Substitutions in a nanobody against NagD

The target was the ribonucleotide monophosphatase NagD from Spirochaetota, possibly a single domain of it: MKATKETLDHIRKKKAYFVNKPNPLMMRHALRTLGTTYEETIIVGDRMDTDIIAGIESQIETILVLTGVTDEKDMPKFAYAPTFVLESVSEIPQ

The starting nanobody, numbered sequentially along its chain, was: EVQLVESGGGVVQPGGSLRLSCAASGSISGVLYTAWYRQAPGKQRELVALINVYGNSASADSVKGRFTISRVNAKDTVYLQMNSLRPEDTALYYCYMFQEIGGREYDYWGQGTLVTVSS

The two are predicted to dock like this:
Amino acid sequence: MKATKETLDHIRKKKAYFVNKPNPLMMRHALRTLGTTYEETIIVGDRMDTDIIAGIESQIETILVLTGVTDEKDMPKFAYAPTFVLESVSEIPQ
Amino acid sequence: EVQLVESGGGVVQPGGSLRLSCAASGSISGVLYTAWYRQAPGKQRELVALINVYGNSASADSVKGRFTISRVNAKDTVYLQMNSLRPEDTALYYCYMFQEIGGREYDYWGQGTLVTVSS
């Protein structure tokens, strides 16, 4: 499973942040302190039940990487989805 | 009325390591999170990493796997461990602390500690 060129080009335009046990209000506030729009930011995580939901609650785009605790086959169990799914962090363009 | 003191900056070769410290004095009650920002000459300030009292954290992709933010259980000091340093990490690093008491919000900034990565 490889990300499309269009997906990678979209991600390349964003400032990505890797989250661990995220708090969506914390991220939103820290970005407001910079004066950055949320449209310029993407959150990367490996857990649907913490990382992805936090980005969605913050109205920030999300990448789920499948090298974590979440298997792609488990994604239909959630009522929400990440903006993009990548097989690993190495696919995230610089 | 919190005062932040950064330390640990310096000059280091590419591939080297530094540990930045941010020590808070004064009342840290109501502190929601601590962050490290950095600003290179002529560049916009950027968020490097942040952590709250519960261990929730985030870091920029540009430092992922190289920088680790942590806090000591004593709650008044936050560290940024910087490994595998690169010339593009050269910047003034600022400690920032966000506090909410009684519905009022307070922002505290350190004066910054300089990190220079060059051969």
């Amino acid at each position: 499973m490889k990300a499309t060129k269009e997906t990678l080009d979209h991600i390349r335009k964003k400032k990505a942040y890797f989250v661990n046990k995220p708090n969506p209000l914390m991220m939103r506030h820290a970005l407001r302190t910079l004066g950055t729009t949320y449209e310029e930011t993407i959150i990367v995580g490996d857990r649907m039940d913490t990382d992805i939901i936090a980005g969605i609650e913050s109205q920030i785009e999300t990448i789920l990487v499948l090298t974590g605790v979440t298997d792609e086959k488990d994604m239909p169990k959630f009522a929400y989805a990440p903006t993009f799914v990548l097989e690993s962090v190495s696919e995230i363009p610089q | 009325e919190v005062q932040l003191v950064e330390s640990g900056g310096g000059v280091v070769q590419p591939g080297g390591s530094l540990r930045l410290s941010c020590a808070a004095s004064g009342s840290i009650s109501g502190v929601l999170y601590t962050a490290w920002y950095r600003q290179a000459p002529g560049k916009q300030r950027e968020l490097v990493a942040l952590i709250n009292v519960y261990g929730n954290s985030a870091s920029a992709d540009s430092v992922k796997g190289r920088f680790t933010i942590s806090r000591v259980n004593a709650k008044d000091t936050v560290y940024l461990q910087m490994n595998s340093l690169r010339p593009e990490d050269t910047a003034l690093y600022y400690c920032y602390m966000f506090q909410e008491i009684g519905g009022r919000e307070y922002d505290y900034w350190g004066q910054g500690t300089l990190v220079t990565v060059s051969s």

All structures and changes in binding were computed, not measured.

In round 1, the Leu50Ile and Tyr96Phe variant was predicted to bind less tightly than the starting design, the first baseline. Leu50 in CDR2 had rested against the target's helical Met26 and Met27, and Tyr96 in CDR3 against its Thr33. The variant could not be placed reliably, so even these conservative substitutions may have disturbed the fit.

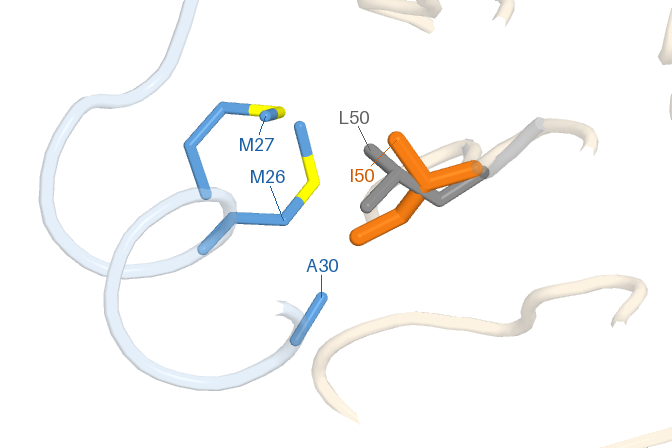
Leu50Ile overlaid on the baseline pose near target Met26, Met27 and Ala30, with the old side chain gray, the new one orange and the target blue. In every panel, a dashed line is a polar contact in that particular model; the text goes by what most predictions agree on, which may be fewer bonds.

In round 2, Leu50Arg, Asn56Thr and Ser59Thr brought a predicted loss in affinity. In CDR2, Asn56 had hydrogen-bonded to the backbone of the target's loop residue Lys21, and Ser59 had paired backbones with its Phe18. No dependable pose emerged, but a charged arginine probably suited the target's methionines poorly.

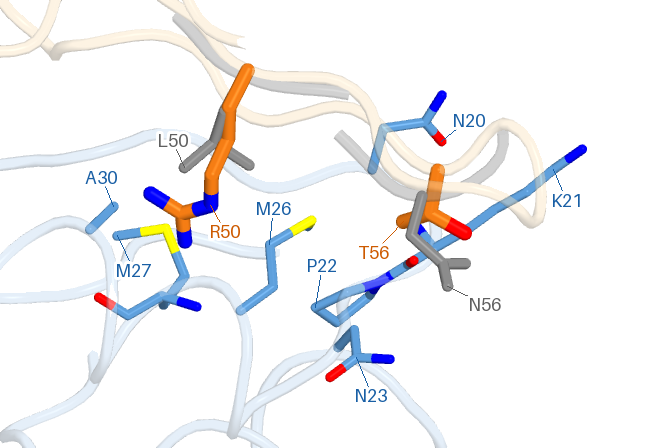
Asn56Thr and Leu50Arg overlaid on the baseline pose near target Lys21, Pro22, Met26 and Met27.

Round 3 introduced Tyr33Ala and Asn56Phe, making the nanobody a looser partner in the prediction. Tyr33 in CDR1 had lain against the target's Met26, His29 and Ala30, hydrogen-bonding to the latter two. Alanine could offer little of this, though the new placement was uncertain.

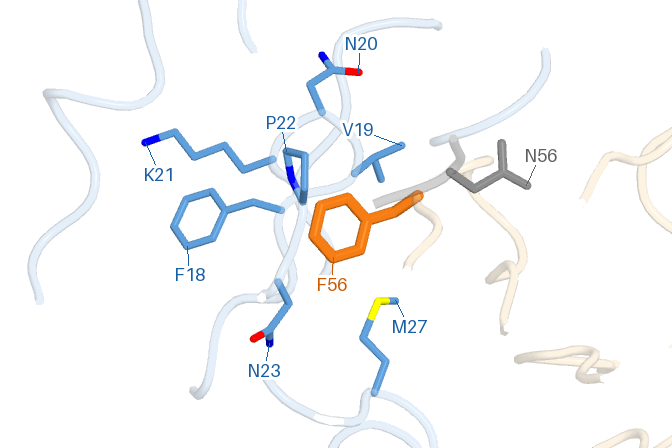
Asn56Phe near target Lys21, Pro22 and Asn23.

After Ala58Ser and Tyr96Asp in round 4, computed binding was reduced, with no convincing pose. Ala58 in CDR2 had nestled against the target's Val19 and Met27, where a hydroxyl may have been unwelcome. Aspartate also replaced the ring that had met the target's Thr33.

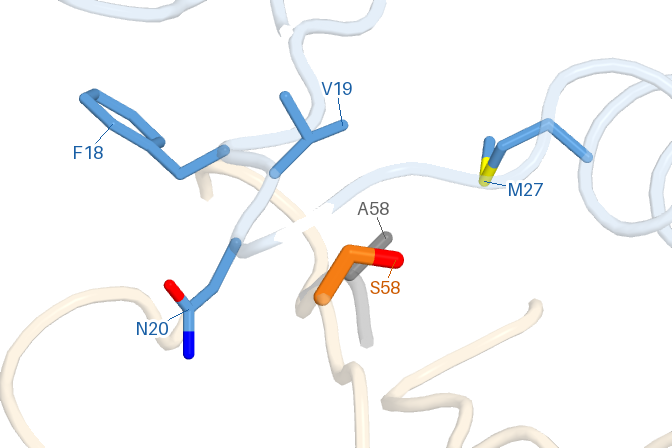
Ala58Ser overlaid on the baseline pose near target Val19 and Met27.

The round 5 variant, with Leu50Tyr, Asn52Phe and Tyr96Leu, was expected to bind less tightly than the baseline. Leu50 and its CDR2 neighbor Asn52 had both touched the target's Met26. Two aromatic rings might have crowded that spot, but the pose was too uncertain to tell.

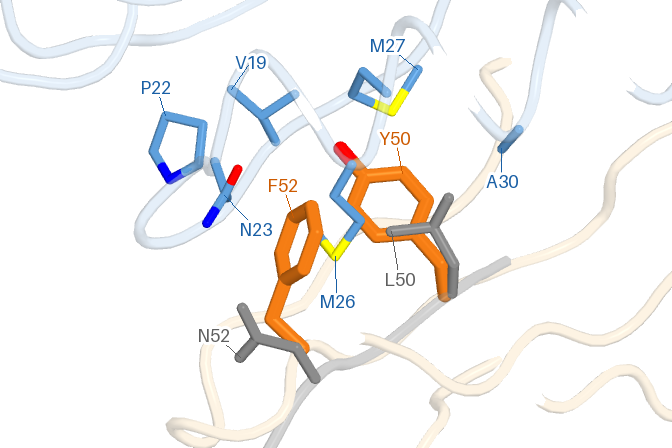
Leu50Tyr and Asn52Phe overlaid on the baseline pose near target Met26 and Met27.

In round 6, Asn52Glu, Asn56Ser and Phe98Tyr led to a modelled loss in affinity. Phe98 in CDR3 had leaned on the target's His29. Tyrosine kept that ring, whereas glutamate brought charge toward the target's Met26, but without a settled pose the cause stayed open.

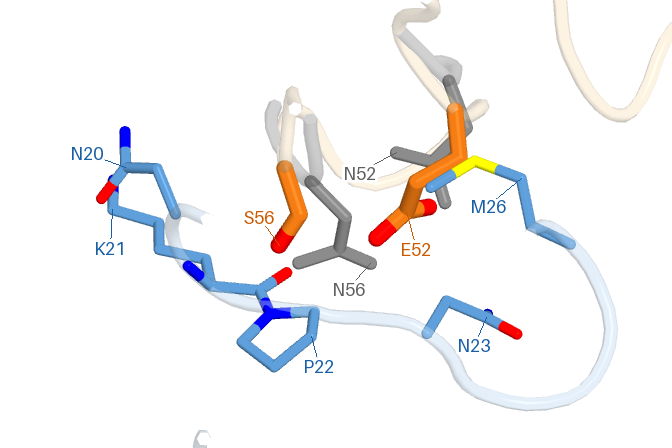
Asn56Ser and Asn52Glu overlaid on the baseline pose near target Lys21, Asn23 and Met26.

With Tyr33Arg and Asn56Asp in round 7, the target was predicted to find the nanobody a looser partner. No reliable complex resulted. Both substitutions put charge where neutral side chains had donated or accepted hydrogen bonds, which may have upset those pairings.

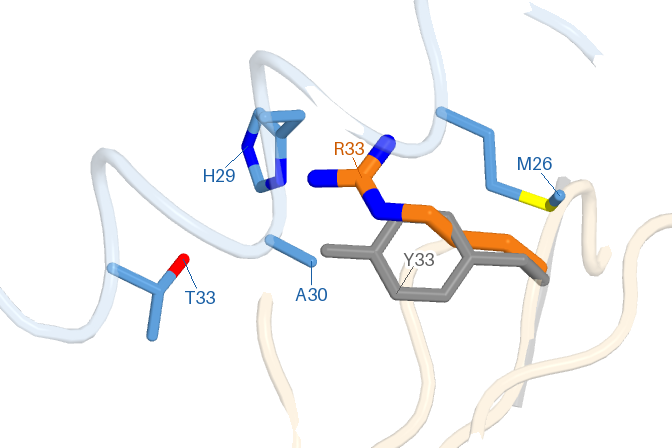
Tyr33Arg overlaid on the baseline pose near target Met26, His29 and Ala30.

Predicted binding after Leu50Val and Phe98Asp in round 8 was reduced, and the placement was unresolved. Valine shortened the side chain facing the target's methionines, and aspartate replaced the ring against its His29, so nonpolar contact was plausibly lost.

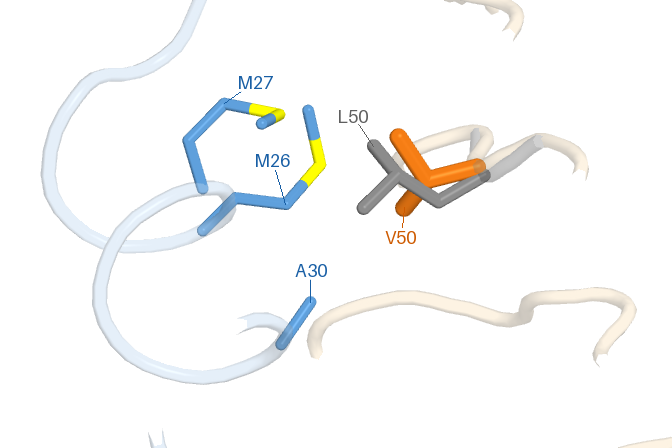
Leu50Val overlaid on the baseline pose near target Met26 and Met27.

The Asn56Gly and Ser59Lys variant of round 9 was predicted to bind far more tightly and became the baseline. Gly56 only grazed the target's Asn20 and Lys21, giving up asparagine's hydrogen bond and loop contacts, and the binder's Leu47 lost touch with target Ala30. Lys59 kept the backbone pairing with target Phe18. These contacts did not explain the gain. Glycine's flexibility may have helped CDR2 settle along the target's strand, but neither substitution was tested alone.

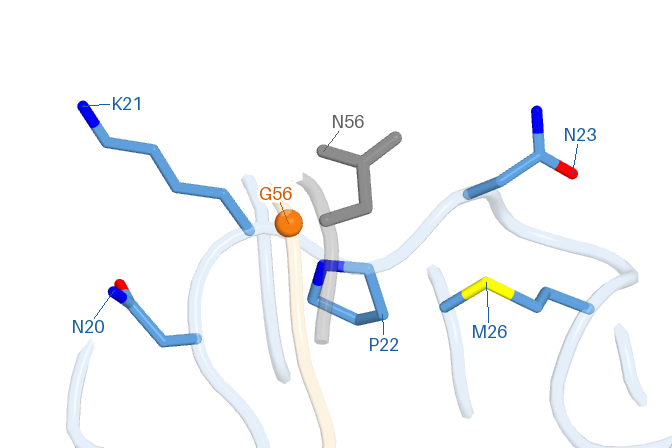
Asn56Gly near target Asn20, Lys21, Pro22 and Asn23.

In round 10, Tyr33Gly, Leu50Phe and Tyr96Met caused a large predicted loss in affinity and left no trustworthy pose. All three positions had faced the target's helix. Glycine removed the side chain at His29 and Ala30, while the other two reshaped surfaces that had met Met26 and Thr33.

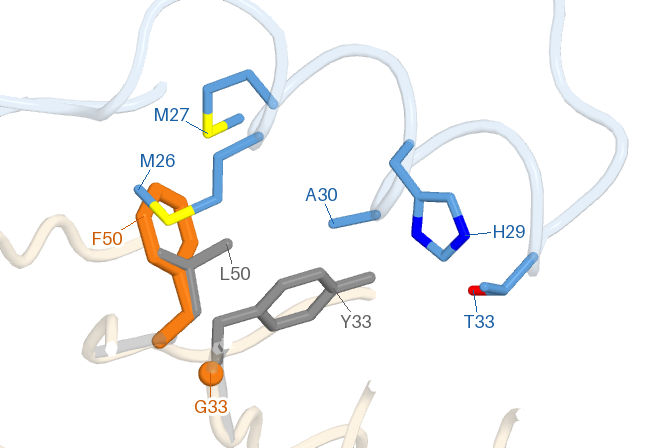
Leu50Phe and Tyr33Gly overlaid on the baseline pose near target Met26, His29 and Ala30.

Round 11 combined Gly56Phe and Tyr96Phe, giving a far looser partner in the model, with no clear placement. A ring may have been hard to fit where glycine had skimmed the target's Asn20 and Lys21, although losing the hydroxyl at position 96 could also have mattered.

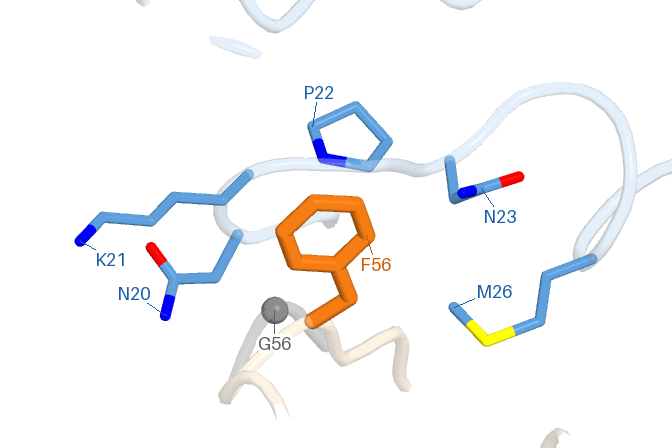
Gly56Phe near target Asn20, Lys21 and Pro22.

After Tyr33Lys and Phe98Gly in round 12, computed binding was greatly reduced. The pose was uncertain, but exchanging both rings at the target's His29 for a charged chain and a glycine probably left that residue poorly covered.

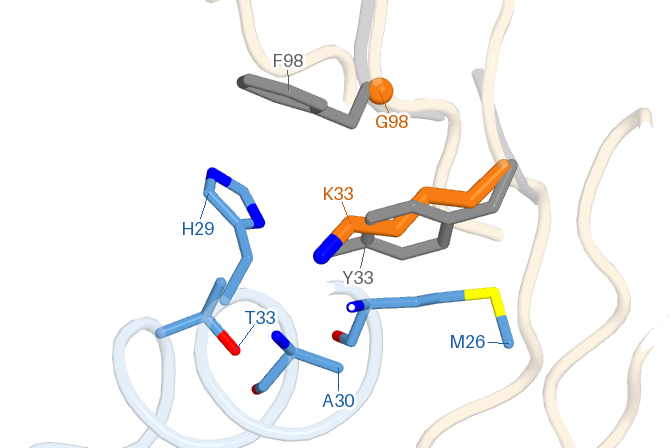
Tyr33Lys and Phe98Gly overlaid on the baseline pose near target His29 and Ala30.

The round 13 variant, carrying Gly55Asp and Phe98Ser, was predicted to bind more tightly and became the baseline. Position 55 in CDR2 made no lasting target contact before or after, and Ser98 gave up the contact with target His29. The contacts left the gain unexplained, but showed that a ring at 98 was dispensable.

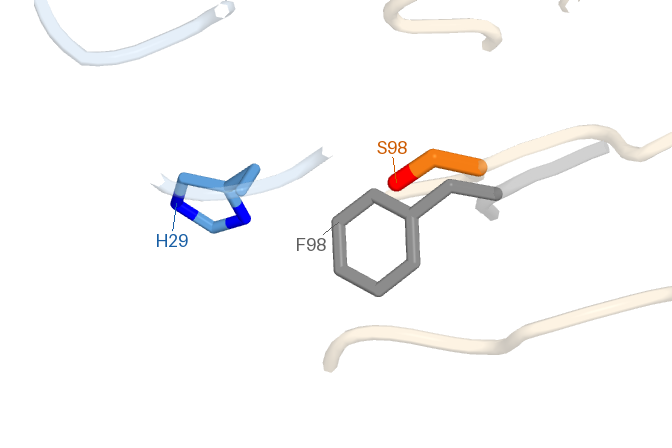
Phe98Ser near target His29.

In round 14, Tyr33Leu and Lys59Trp produced a predicted loss in affinity. Leu33 touched the target's His29 but no longer its Ala30, while Trp59 kept the backbone pairing and lay against target Phe18 and Asn20. New contacts appeared elsewhere, including a hydrogen bond from binder Asp61 to target Gln94. However, the framework's Tyr37 lost its hydrogen bond to target Ala30, and both it and Arg45 left target Leu34, perhaps outweighing those additions.

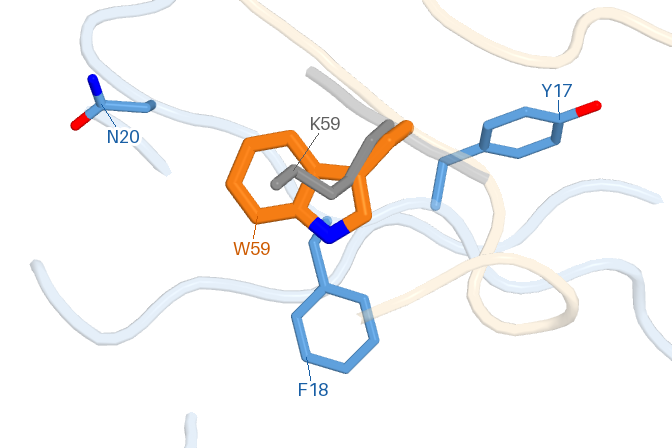
Lys59Trp near target Tyr17, Phe18 and Asn20.

With Gly56Asp, Ser57Asn and Ala58Pro in round 15, the nanobody was expected to be a far looser partner, and could not be placed with confidence. Ser57 had paired backbones with the target's Asn20, and Ala58 had touched its Val19. Proline restricts the backbone and lacks an amide hydrogen, so it may have distorted this stretch of CDR2.

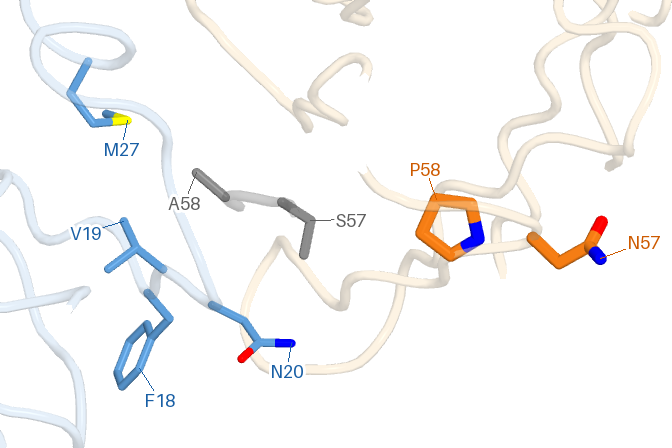
Ser57Asn and Ala58Pro overlaid on the baseline pose near target Phe18, Val19 and Asn20.

Modelled binding after Leu32Ile, Tyr33Phe and Lys59Ser in round 16 was reduced. Ile32 in CDR1 brushed the target's Asn23, where leucine had made no lasting contact, and Ser59 kept the backbone pairing. Phe33 still met target His29 and Ala30 but could not hydrogen-bond to the Ala30 backbone. That loss, or the removal of lysine, may have been responsible.

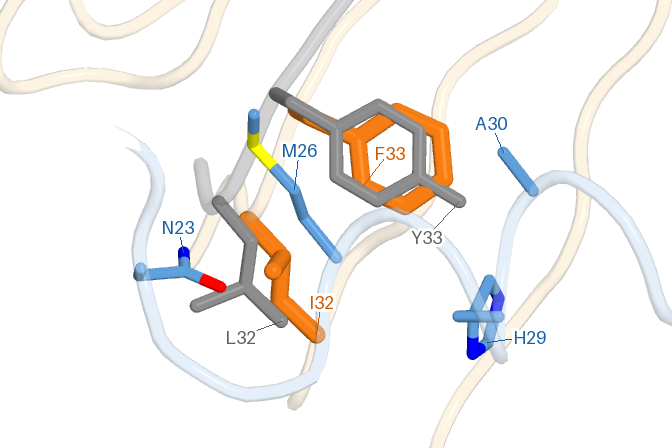
Tyr33Phe and Leu32Ile near target Asn23, His29 and Ala30.

The Tyr33Leu, Ser57Asn and Ser98Leu variant of round 17 was predicted to bind more tightly and became the baseline. Leu33 again gave up the target's Ala30, but Leu98 now joined it against His29. Asn57 preserved the backbone pairing with target Asn20. Binder Tyr37 gained contact with target Thr33, while binder Asn52 lost a hydrogen bond to target Asn23. Tyr33Leu and Ser57Asn had each appeared in a losing variant, so context seemingly mattered, perhaps because the two leucines complemented each other.

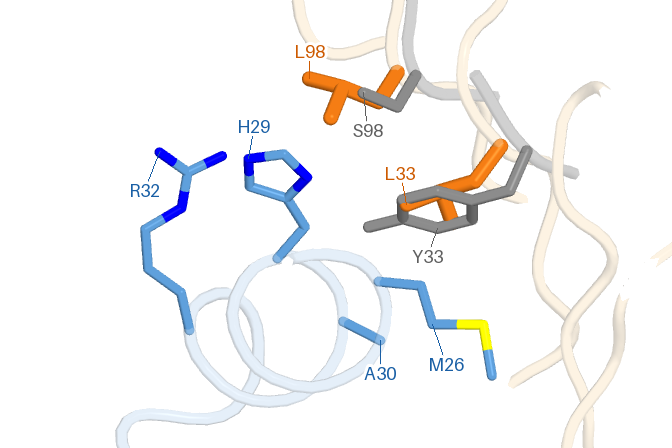
Tyr33Leu and Ser98Leu near target His29 and Ala30.

In round 18, Leu32Ile and Asn52Asp brought a large computed loss in affinity. Ile32 reached the target's Leu25, and Asp52 hydrogen-bonded to its Asn23 but left Met26. Binder Glu105 gained a salt bridge to target Arg28, and binder Leu50 reached target Ala30. Yet Tyr37 and Arg45 lost the same contacts as in round 14, suggesting that the framework's hold on the helix mattered more.

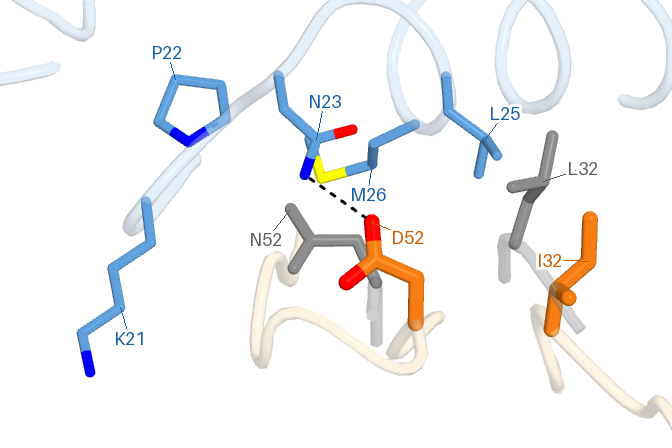
Asn52Asp and Leu32Ile near target Asn23, Leu25 and Met26.

Round 19 introduced Leu33Phe, Ala58Ser and Glu105Gln, making a far looser predicted partner with no dependable pose. Glutamine removed the charge behind the salt bridge from Glu105 in CDR3 to the target's Arg32. Added bulk at target His29 and a hydroxyl beside target Val19 may also have contributed.

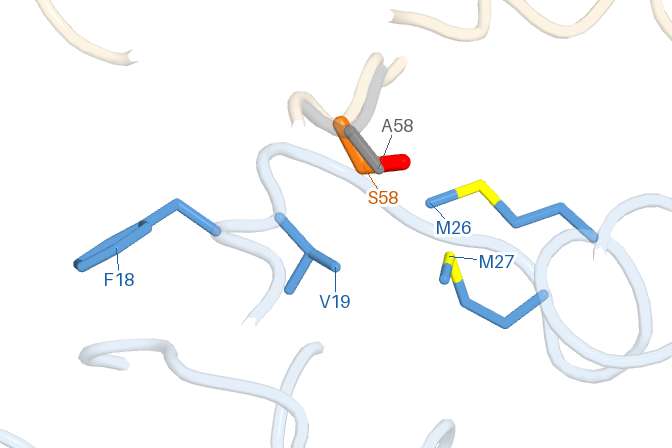
Ala58Ser overlaid on the baseline pose near target Val19 and Met27.

The best design came from round 17 and carried Tyr33Leu, Gly55Asp, Asn56Gly, Ser57Asn, Ser59Lys and Phe98Leu. It had a confidently modelled interface and was predicted to bind far more tightly than the start: EVQLVESGGGVVQPGGSLRLSCAASGSISGVLLTAWYRQAPGKQRELVALINVYDGNAKADSVKGRFTISRVNAKDTVYLQMNSLRPEDTALYYCYMLQEIGGREYDYWGQGTLVTVSS

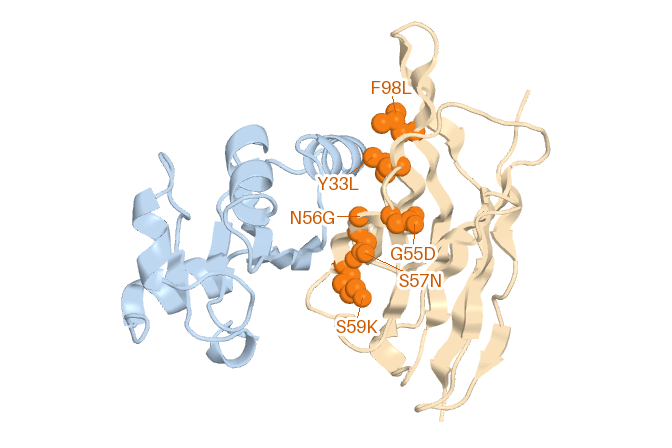
The final complex, with the target pale blue, the binder pale orange and side chains that differ from the start as orange spheres.

The predictions favored a binder that held both the target's strand and its helix. Along the strand, binder positions 57, 59 and 61 paired backbones with Asn20, Phe18 and Ala16. This stretch did best with flexible glycine at 56, lysine at 59 and a small nonpolar alanine at 58 against target Val19. The framework added Leu47 and Ala60 against target Tyr17, and the acidic Glu46 opposite target Lys15.

On the helix, the predictions favored leucines at 33 and 98 against the target's His29, Leu50 and neutral Asn52 at its Met26, Tyr96 and Trp109 at its Thr33, and acidic Glu105 opposite its Arg32. They argued for preserving the hold of binder Tyr37 and Arg45 around target Ala30 and Leu34, even over new contacts elsewhere. Variants that replaced Leu50, Asn52, Ala58 or Tyr96, or put a charged or tiny residue at 33, always fared worse. Because substitutions always came in groups, these preferences remained inferences about individual positions.